Engineer: The target is a CinA family protein from Actinomycetes.

Target sequence: MTSAAQVVERLRARGLTIGTAESLTGGRVVAALVDVPGASAVVRGAVVAYATDIKRTVLGVDAALLDGHGPVHPDVARQMAAGARRVLAVDVGVATTGIAGPTSPDGQPVGTVHIGIATADGIRTLSLRLDGDREQIRAECVRRALDAVAEVL

Starting minibinder sequence: MIIVRVYDEDGKPKEYDLDDELPDGIDVAEYEDIVEQMIELIENYPDSEEKVWYNIKGNVIVRIIRR

Predicted complex (target, then binder):
């Protein structure tokens, strides 16, 4: 059973909903969830906050944080996940932000990725350094985000 | 090397270095299960550099760092 299938089944069994706030993954996390039959019972939607200012205006990420540290930061992932819960009215918010490459706009290494998972109990972030090219980094981030959600369910 | 940093209610950190292993257990009482799970997960994934747990107010409670 895939992590996406585990997430959908566990959410359904608990009567919980999920939504995503995605940057580098471009909507592929929610797409992987939607691929699972029965996803409409638990998946409410996603915000693809690809531009930095959309993280602020739609998801409520703190402007001073974005100005001072940029969009690739664990606290940005935390706030994106919290924003997804609020904007999408879901029990579980999942966020992804990172540097897929091939170049890095801020000097952080290519493959720097942060995943946030917000639930009623609190928010967890996971910071990774992923290997590979742009597509491999984006794809692995999707897998790791779904694995991380499954772990909290 | 894995460092566990636990924050009290005033935001003051206490650090544990698991590689030096002097740990008689990390004093995290009400967070013990979460901290143990987070340590196990970071140990099992070499590309994981950091895991952080925040309470619902957004305050950092636990930070686990691979160095």
């Amino acid at each position: 059973m895939t992590s996406a299938a585990q997430v959908v089944e566990r959410l359904r069994a608990r009567g919980l909903t999920i939504g995503t706030a995605e940057s580098l993954t471009g909507g592929r996390v929610v797409a992987a969830l939607v691929d699972v039959p029965g996803a409409s019972a638990v998946v409410r939607g996603a915000v693809v906050a690809y531009a930095t200012d959309i993280k602020r205006t739609v998801l409520g990420v703190d402007a001073a944080l974005l100005d001072g540290h940029g969009p690739v930061h664990p606290d940005v992932a935390r706030q994106m996940a919290a924003g997804a819960r609020r904007v999408l009215a879901v029990d579980v918010g999942v966020a992804t932000t990172g540097i897929a490459g091939p170049t890095s706009p801020d000097g952080q290494p290519v493959g720097t990725v942060h995943i946030g998972i917000a639930t009623a109990d609190g928010i967890r972030t996971l910071s990774l350094r992923l290997d590979g090219d742009r597509e491999q980094i984006r794809a692995e981030c999707v897998r790791r985000a779904l694995d991380a959600v499954a772990e909290v369910l | 090397m894995i460092i566990v940093r636990v924050y009290d209610e005033d935001g003051k950190p206490k650090e544990y270095d698991l590689d030096d292993e002097l740990p008689d257990g990390i004093d995290v009482a009400e967070y013990e299960d979460i901290v143990e799970q987070m340590i196990e997960l970071i140990e099992n994934y070499p590309d994981s550099e950091e895991k952080v747990w925040y309470n619902i107010k957004g305050n950092v409670i636990v930070r686990i760092i691979r160095r």

Analyst: Structures and binding changes alike are computed rather than measured, reflecting how a prediction model judges each variant's interface.

Engineer: What does Y54R, in the binder's third strand, do?

Analyst: It underperforms the starting sequence in silico by a wide margin. Binder Y54 lies against target R78, I123 and T125, and its backbone hydrogen-bonds to that of I123. With arginine, the binder cannot be placed reliably. Losing the ring and bringing a positive charge near R78 could both contribute. The start remains the parent sequence.

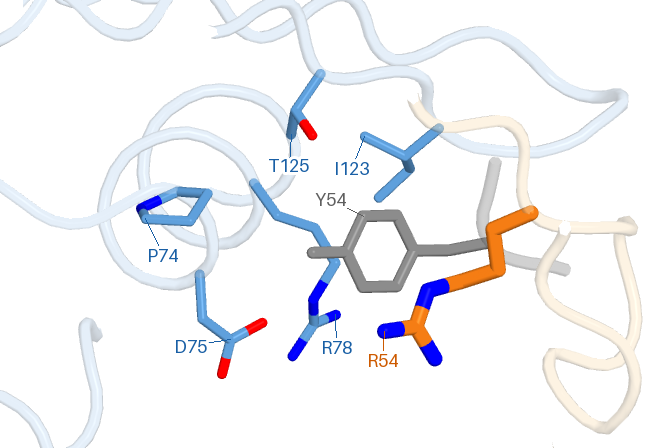
Y54R is laid onto the parent's pose beside target P74, D75, R78, I123 and T125, with the old side chain gray, the new one orange and target residues blue. Each close-up shows one of several predicted models, with close polar atoms joined by dashes; the description keeps to bonds found in a majority of the models.

Engineer: What about V52A, in the same strand?

Analyst: The modelled interaction gets much stronger. Alanine keeps valine's backbone hydrogen bond to target T125, and binder Y54 gains a hydrogen bond to target D75. The smaller side chain may let the paired strands settle together more comfortably. V52A enters the parent sequence.

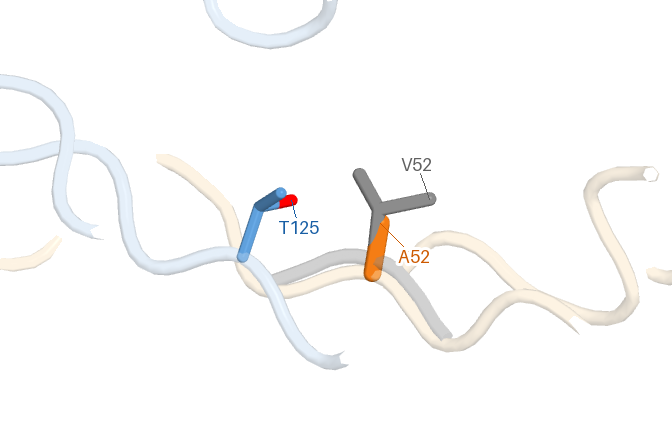
V52A is shown with target T125.

Engineer: How does Y45W+A52E fare, pairing a loop edit with a strand edit?

Analyst: It underperforms heavily in silico and is dropped. In the parent sequence, Y45 rests on target R144 and A52 pairs with the backbone of target T125, but the variant has no dependable bound arrangement. Tryptophan may be too bulky, or glutamate may crowd a site suited to alanine. The two effects cannot be separated.

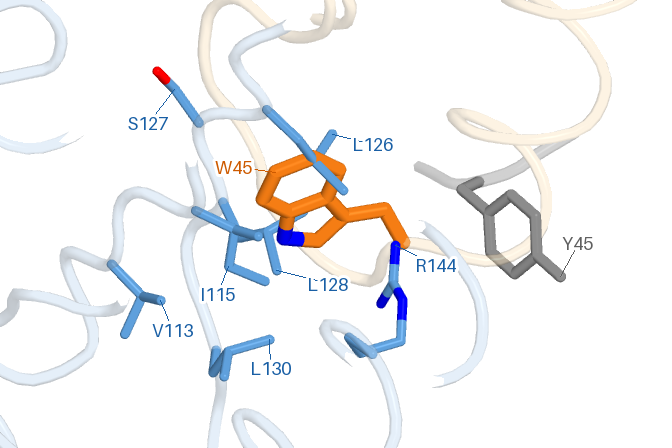
Y45W is overlaid on the parent's pose among target V113, I115, L126, S127, L128, L130 and R144.

Engineer: And Q37E, in the binder's first helix?

Analyst: That makes the modelled interaction much weaker. Binder Q37 hydrogen-bonds to target R124, whereas glutamate loses that bond and only grazes target E151. An acid might seem a natural partner for arginine, but here it appears to trade a useful bond for proximity to another negative charge. The parent sequence is unchanged.

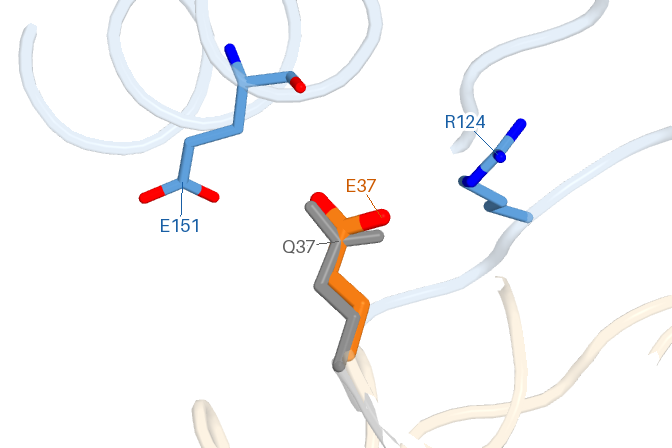
Q37E appears with target R124 and E151.

Engineer: What happens with K51S, in the third strand?

Analyst: It outperforms the parent sequence in silico and is carried forward. Serine sits against target L126 just as lysine does, while binder L41 shifts its contact from target E151 to L126. Shortening the side chain may make room for the two leucines to meet, a better chemical match than leucine against glutamate.

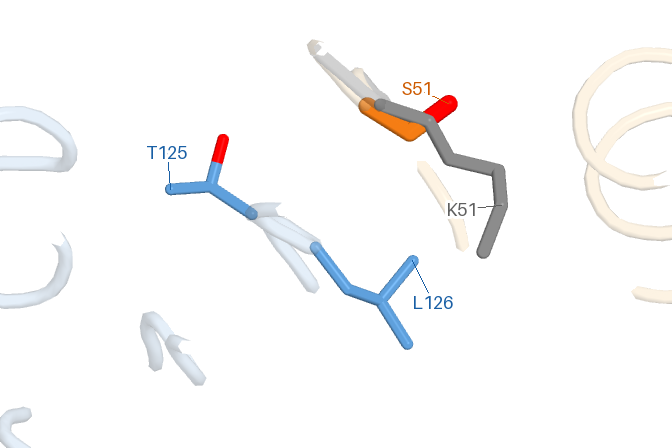
K51S is drawn beside target T125 and L126.

Engineer: Next door, what does E50D do?

Analyst: The modelled interaction gets weaker, so E50 stays. The backbone hydrogen bond to target S127 survives, and binder S51 gains a bond to the backbone of target T125. However, binder L41 and S51 both leave target L126, and binder I56 leaves target D121. L41 returns to target E151, which now also has binder E40's negative charge nearby. The shorter acid seems to shift packing well beyond its own position.

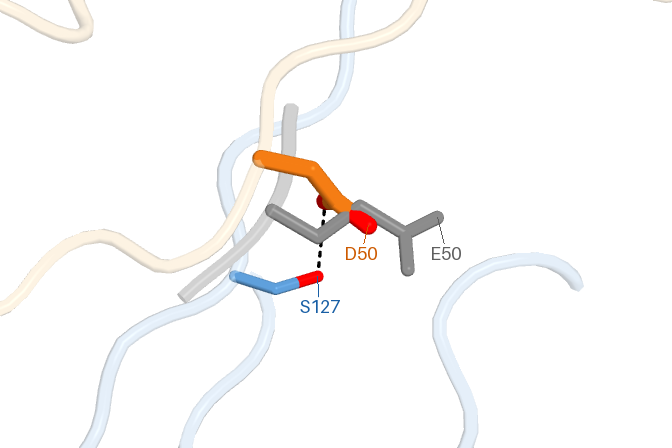
E50D is shown with target S127.

Engineer: How about E30G, in a binder loop?

Analyst: The two sequences perform about equally in silico. Neither glutamate nor glycine makes a lasting contact with the target, which probably explains the indifference. The edit is not kept.

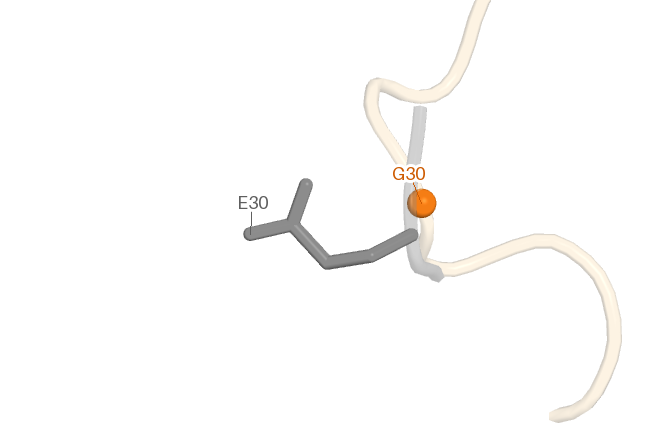
E30G is shown with no target residue near enough to draw.

Engineer: Back in the strand, what comes of E50A?

Analyst: It underperforms by a large margin in silico and is discarded. Binder E50 pairs with target S127 through its backbone, which alanine could also do, yet the variant finds no convincing position on the target. The contacts do not explain why this side chain matters so much.

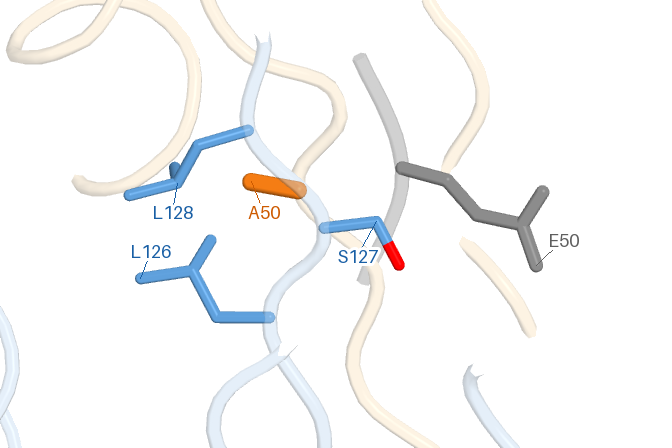
E50A is laid onto the parent's pose near target L126, S127 and L128.

Engineer: And the two strand edits E50Q+A52K?

Analyst: Together they leave the modelled interaction far weaker, and neither is kept. The parent's backbone bonds to target S127 and T125 give way to an uncertain placement. Glutamine keeps glutamate's length without its charge, while lysine adds length and a positive charge at binder position 52. Either or both could be responsible.

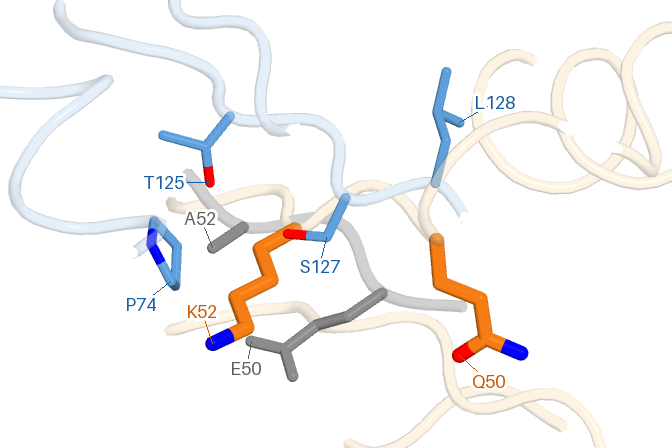
E50Q+A52K is overlaid on the parent's pose with target P74, T125, S127 and L128.

Engineer: What is the result of Y54A?

Analyst: In silico, it underperforms severely. Binder Y54 hydrogen-bonds to target D75 and nestles against R78, I123 and T125, and without it no reliable complex emerges. Since arginine also fares poorly here, the aromatic ring, perhaps with its hydroxyl, looks like an anchor. Y54 stays.

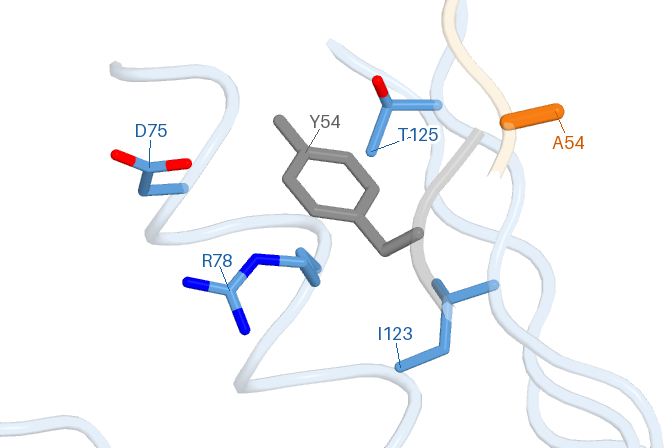
Y54A is placed on the parent's pose beside target D75, R78, I123 and T125.

Engineer: What about I56T, in the loop after that strand?

Analyst: The modelled interaction is essentially unchanged. Threonine leans on target D121 as isoleucine does, suggesting that this contact does not need a fully hydrophobic side chain. The parent sequence keeps I56.

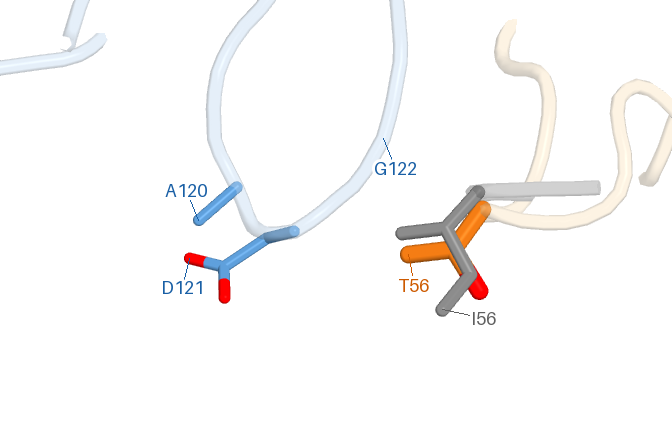
I56T appears with target A120, D121 and G122.

Engineer: How does E49L+G58D do, with one edit in the strand and one in a loop?

Analyst: It greatly underperforms in silico and is set aside. Binder E49 pairs with the backbone of target S127 and lies against R129, while binder G58 just brushes target R78. The variant's placement is too uncertain to assign contacts. Leucine removes an acid beside an arginine, and aspartate may restrict a loop that relies on glycine's flexibility, but neither effect is isolated.

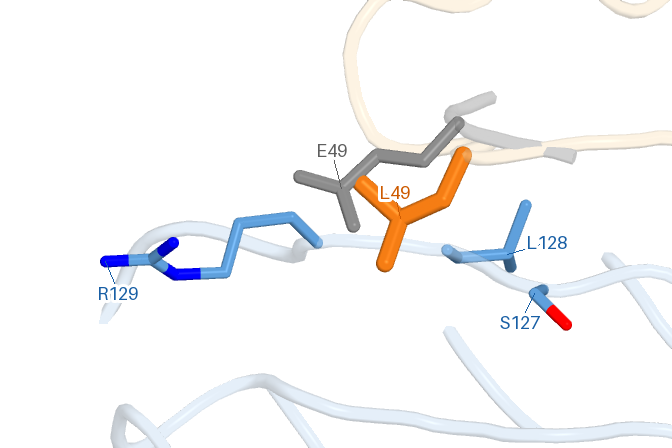
E49L is laid onto the parent's pose with target S127, L128 and R129.

Engineer: What does Q37E+L41D do in the first helix?

Analyst: The modelled interaction gets stronger, and both edits join the parent sequence. Binder position 37 loses its hydrogen bond to target R124, while position 41 exchanges packing against target L126 for a salt bridge with R124. Both new acids lie near target E151, so the bridge may outweigh some repulsion. Q37E alone is harmful in an earlier parent, which points toward D41, but L41D is not tested alone and the background now includes K51S.

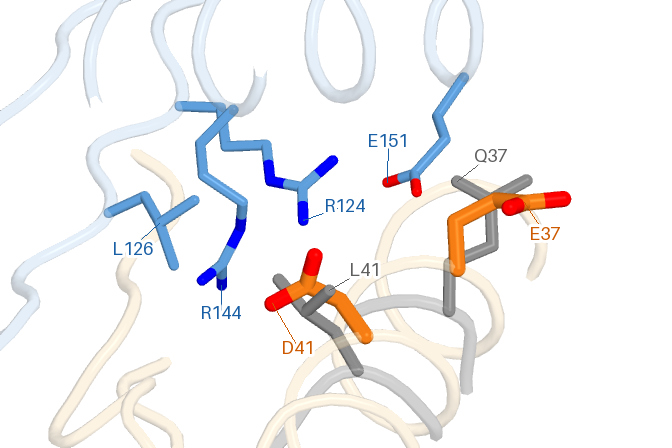
Q37E+L41D is shown with target R124, L126, R144 and E151.

Engineer: And Y45F+E49R, in the loop and the strand that follows?

Analyst: The pair is roughly level with the parent sequence in silico and is not adopted. Phenylalanine still rests on target R144 but, lacking the hydroxyl, loses tyrosine's hydrogen bond to target D147. Binder R49 gives up the salt bridge to target R129, though it still lies against that residue, keeps the S127 backbone bond and adds contact with L128. Gains and losses may cancel, or those polar contacts may contribute little.

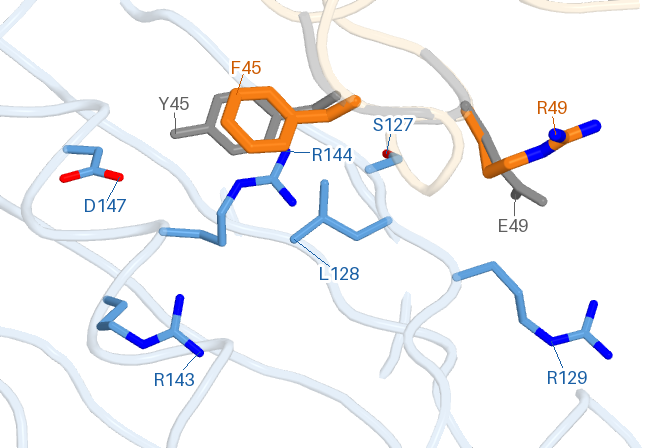
Y45F+E49R is drawn with target S127, L128, R129, R143, R144 and D147.

Engineer: What happens with E37D+A52P, in the helix and the strand?

Analyst: The modelled interaction becomes far weaker, so the parent sequence stands. Binder E37 sits near target E151 and binder A52 bonds to the backbone of target T125, whereas the variant has no trustworthy docked position. Proline lacks the backbone amide hydrogen and tends to disrupt strands, making it the likelier cause, although E37D may contribute.

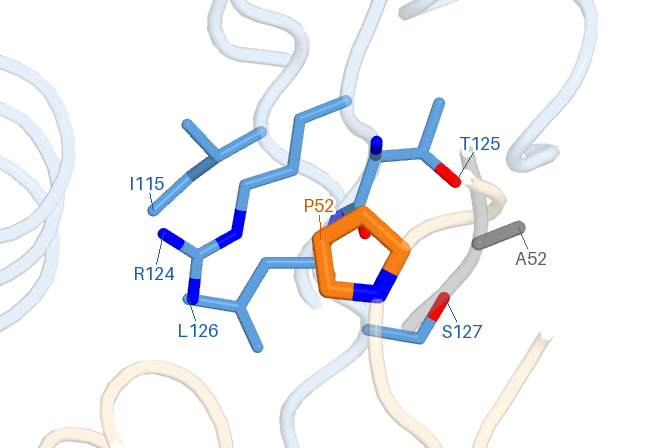
A52P is overlaid on the parent's pose among target I115, R124, T125, L126 and S127.

Engineer: How does S48V fare, in the loop before the strand?

Analyst: It makes no appreciable difference in silico. Binder S48 hydrogen-bonds to target R144, while valine instead touches target L126 and L128. Hydrophobic contact appears to compensate for the lost polar bond. S48 is retained.

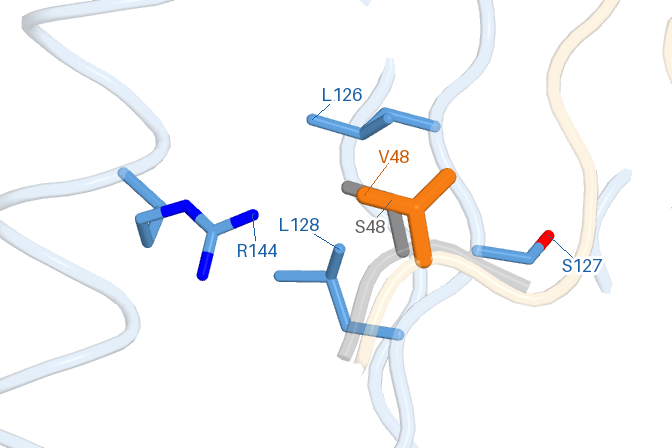
S48V appears beside target L126, S127, L128 and R144.

Engineer: Which design is best overall?

Analyst: The one carrying Q37E+L41D+K51S+A52 in place of V52, written Q37E+L41D+K51S+V52A. It far outperforms the start in silico, and its interface is predicted with confidence.

Its sequence is: MIIVRVYDEDGKPKEYDLDDELPDGIDVAEYEDIVEEMIEDIENYPDSEESAWYNIKGNVIVRIIRR

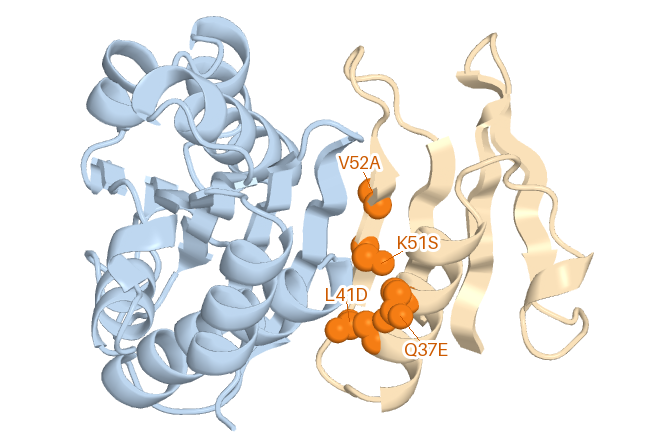
The whole final complex is shown with the target pale blue, the binder pale orange and side chains that differ from the start as orange spheres.

Engineer: What does this target want from a binder?

Analyst: The predictions favor a binder strand that pairs with the target's backbone: E49 and E50 with target S127, A52 with target T125, and Y54 with target I123, extended by loop residue D47 bonding to target R129. Along that strand they prefer small side chains, serine at 51 and alanine at 52, and tyrosine at 54 to reach target D75 and R78. They also prefer glutamate at 50, for reasons the contacts leave open.

Beside the strand, they favor an acid at binder 41 facing target R124, at least together with E37. Binder Y45 and D47 engage target R144 through a ring and a salt bridge, though their individual worth is untested. Binder positions 30, 48 and 56 tolerate the substitutions tried.

The predictions argue against replacing binder Y54, shortening E50 or introducing Q37E alone. With less certainty, because the evidence comes from paired edits, they also discourage long charged side chains or proline at 52, and the combination E49L+G58D.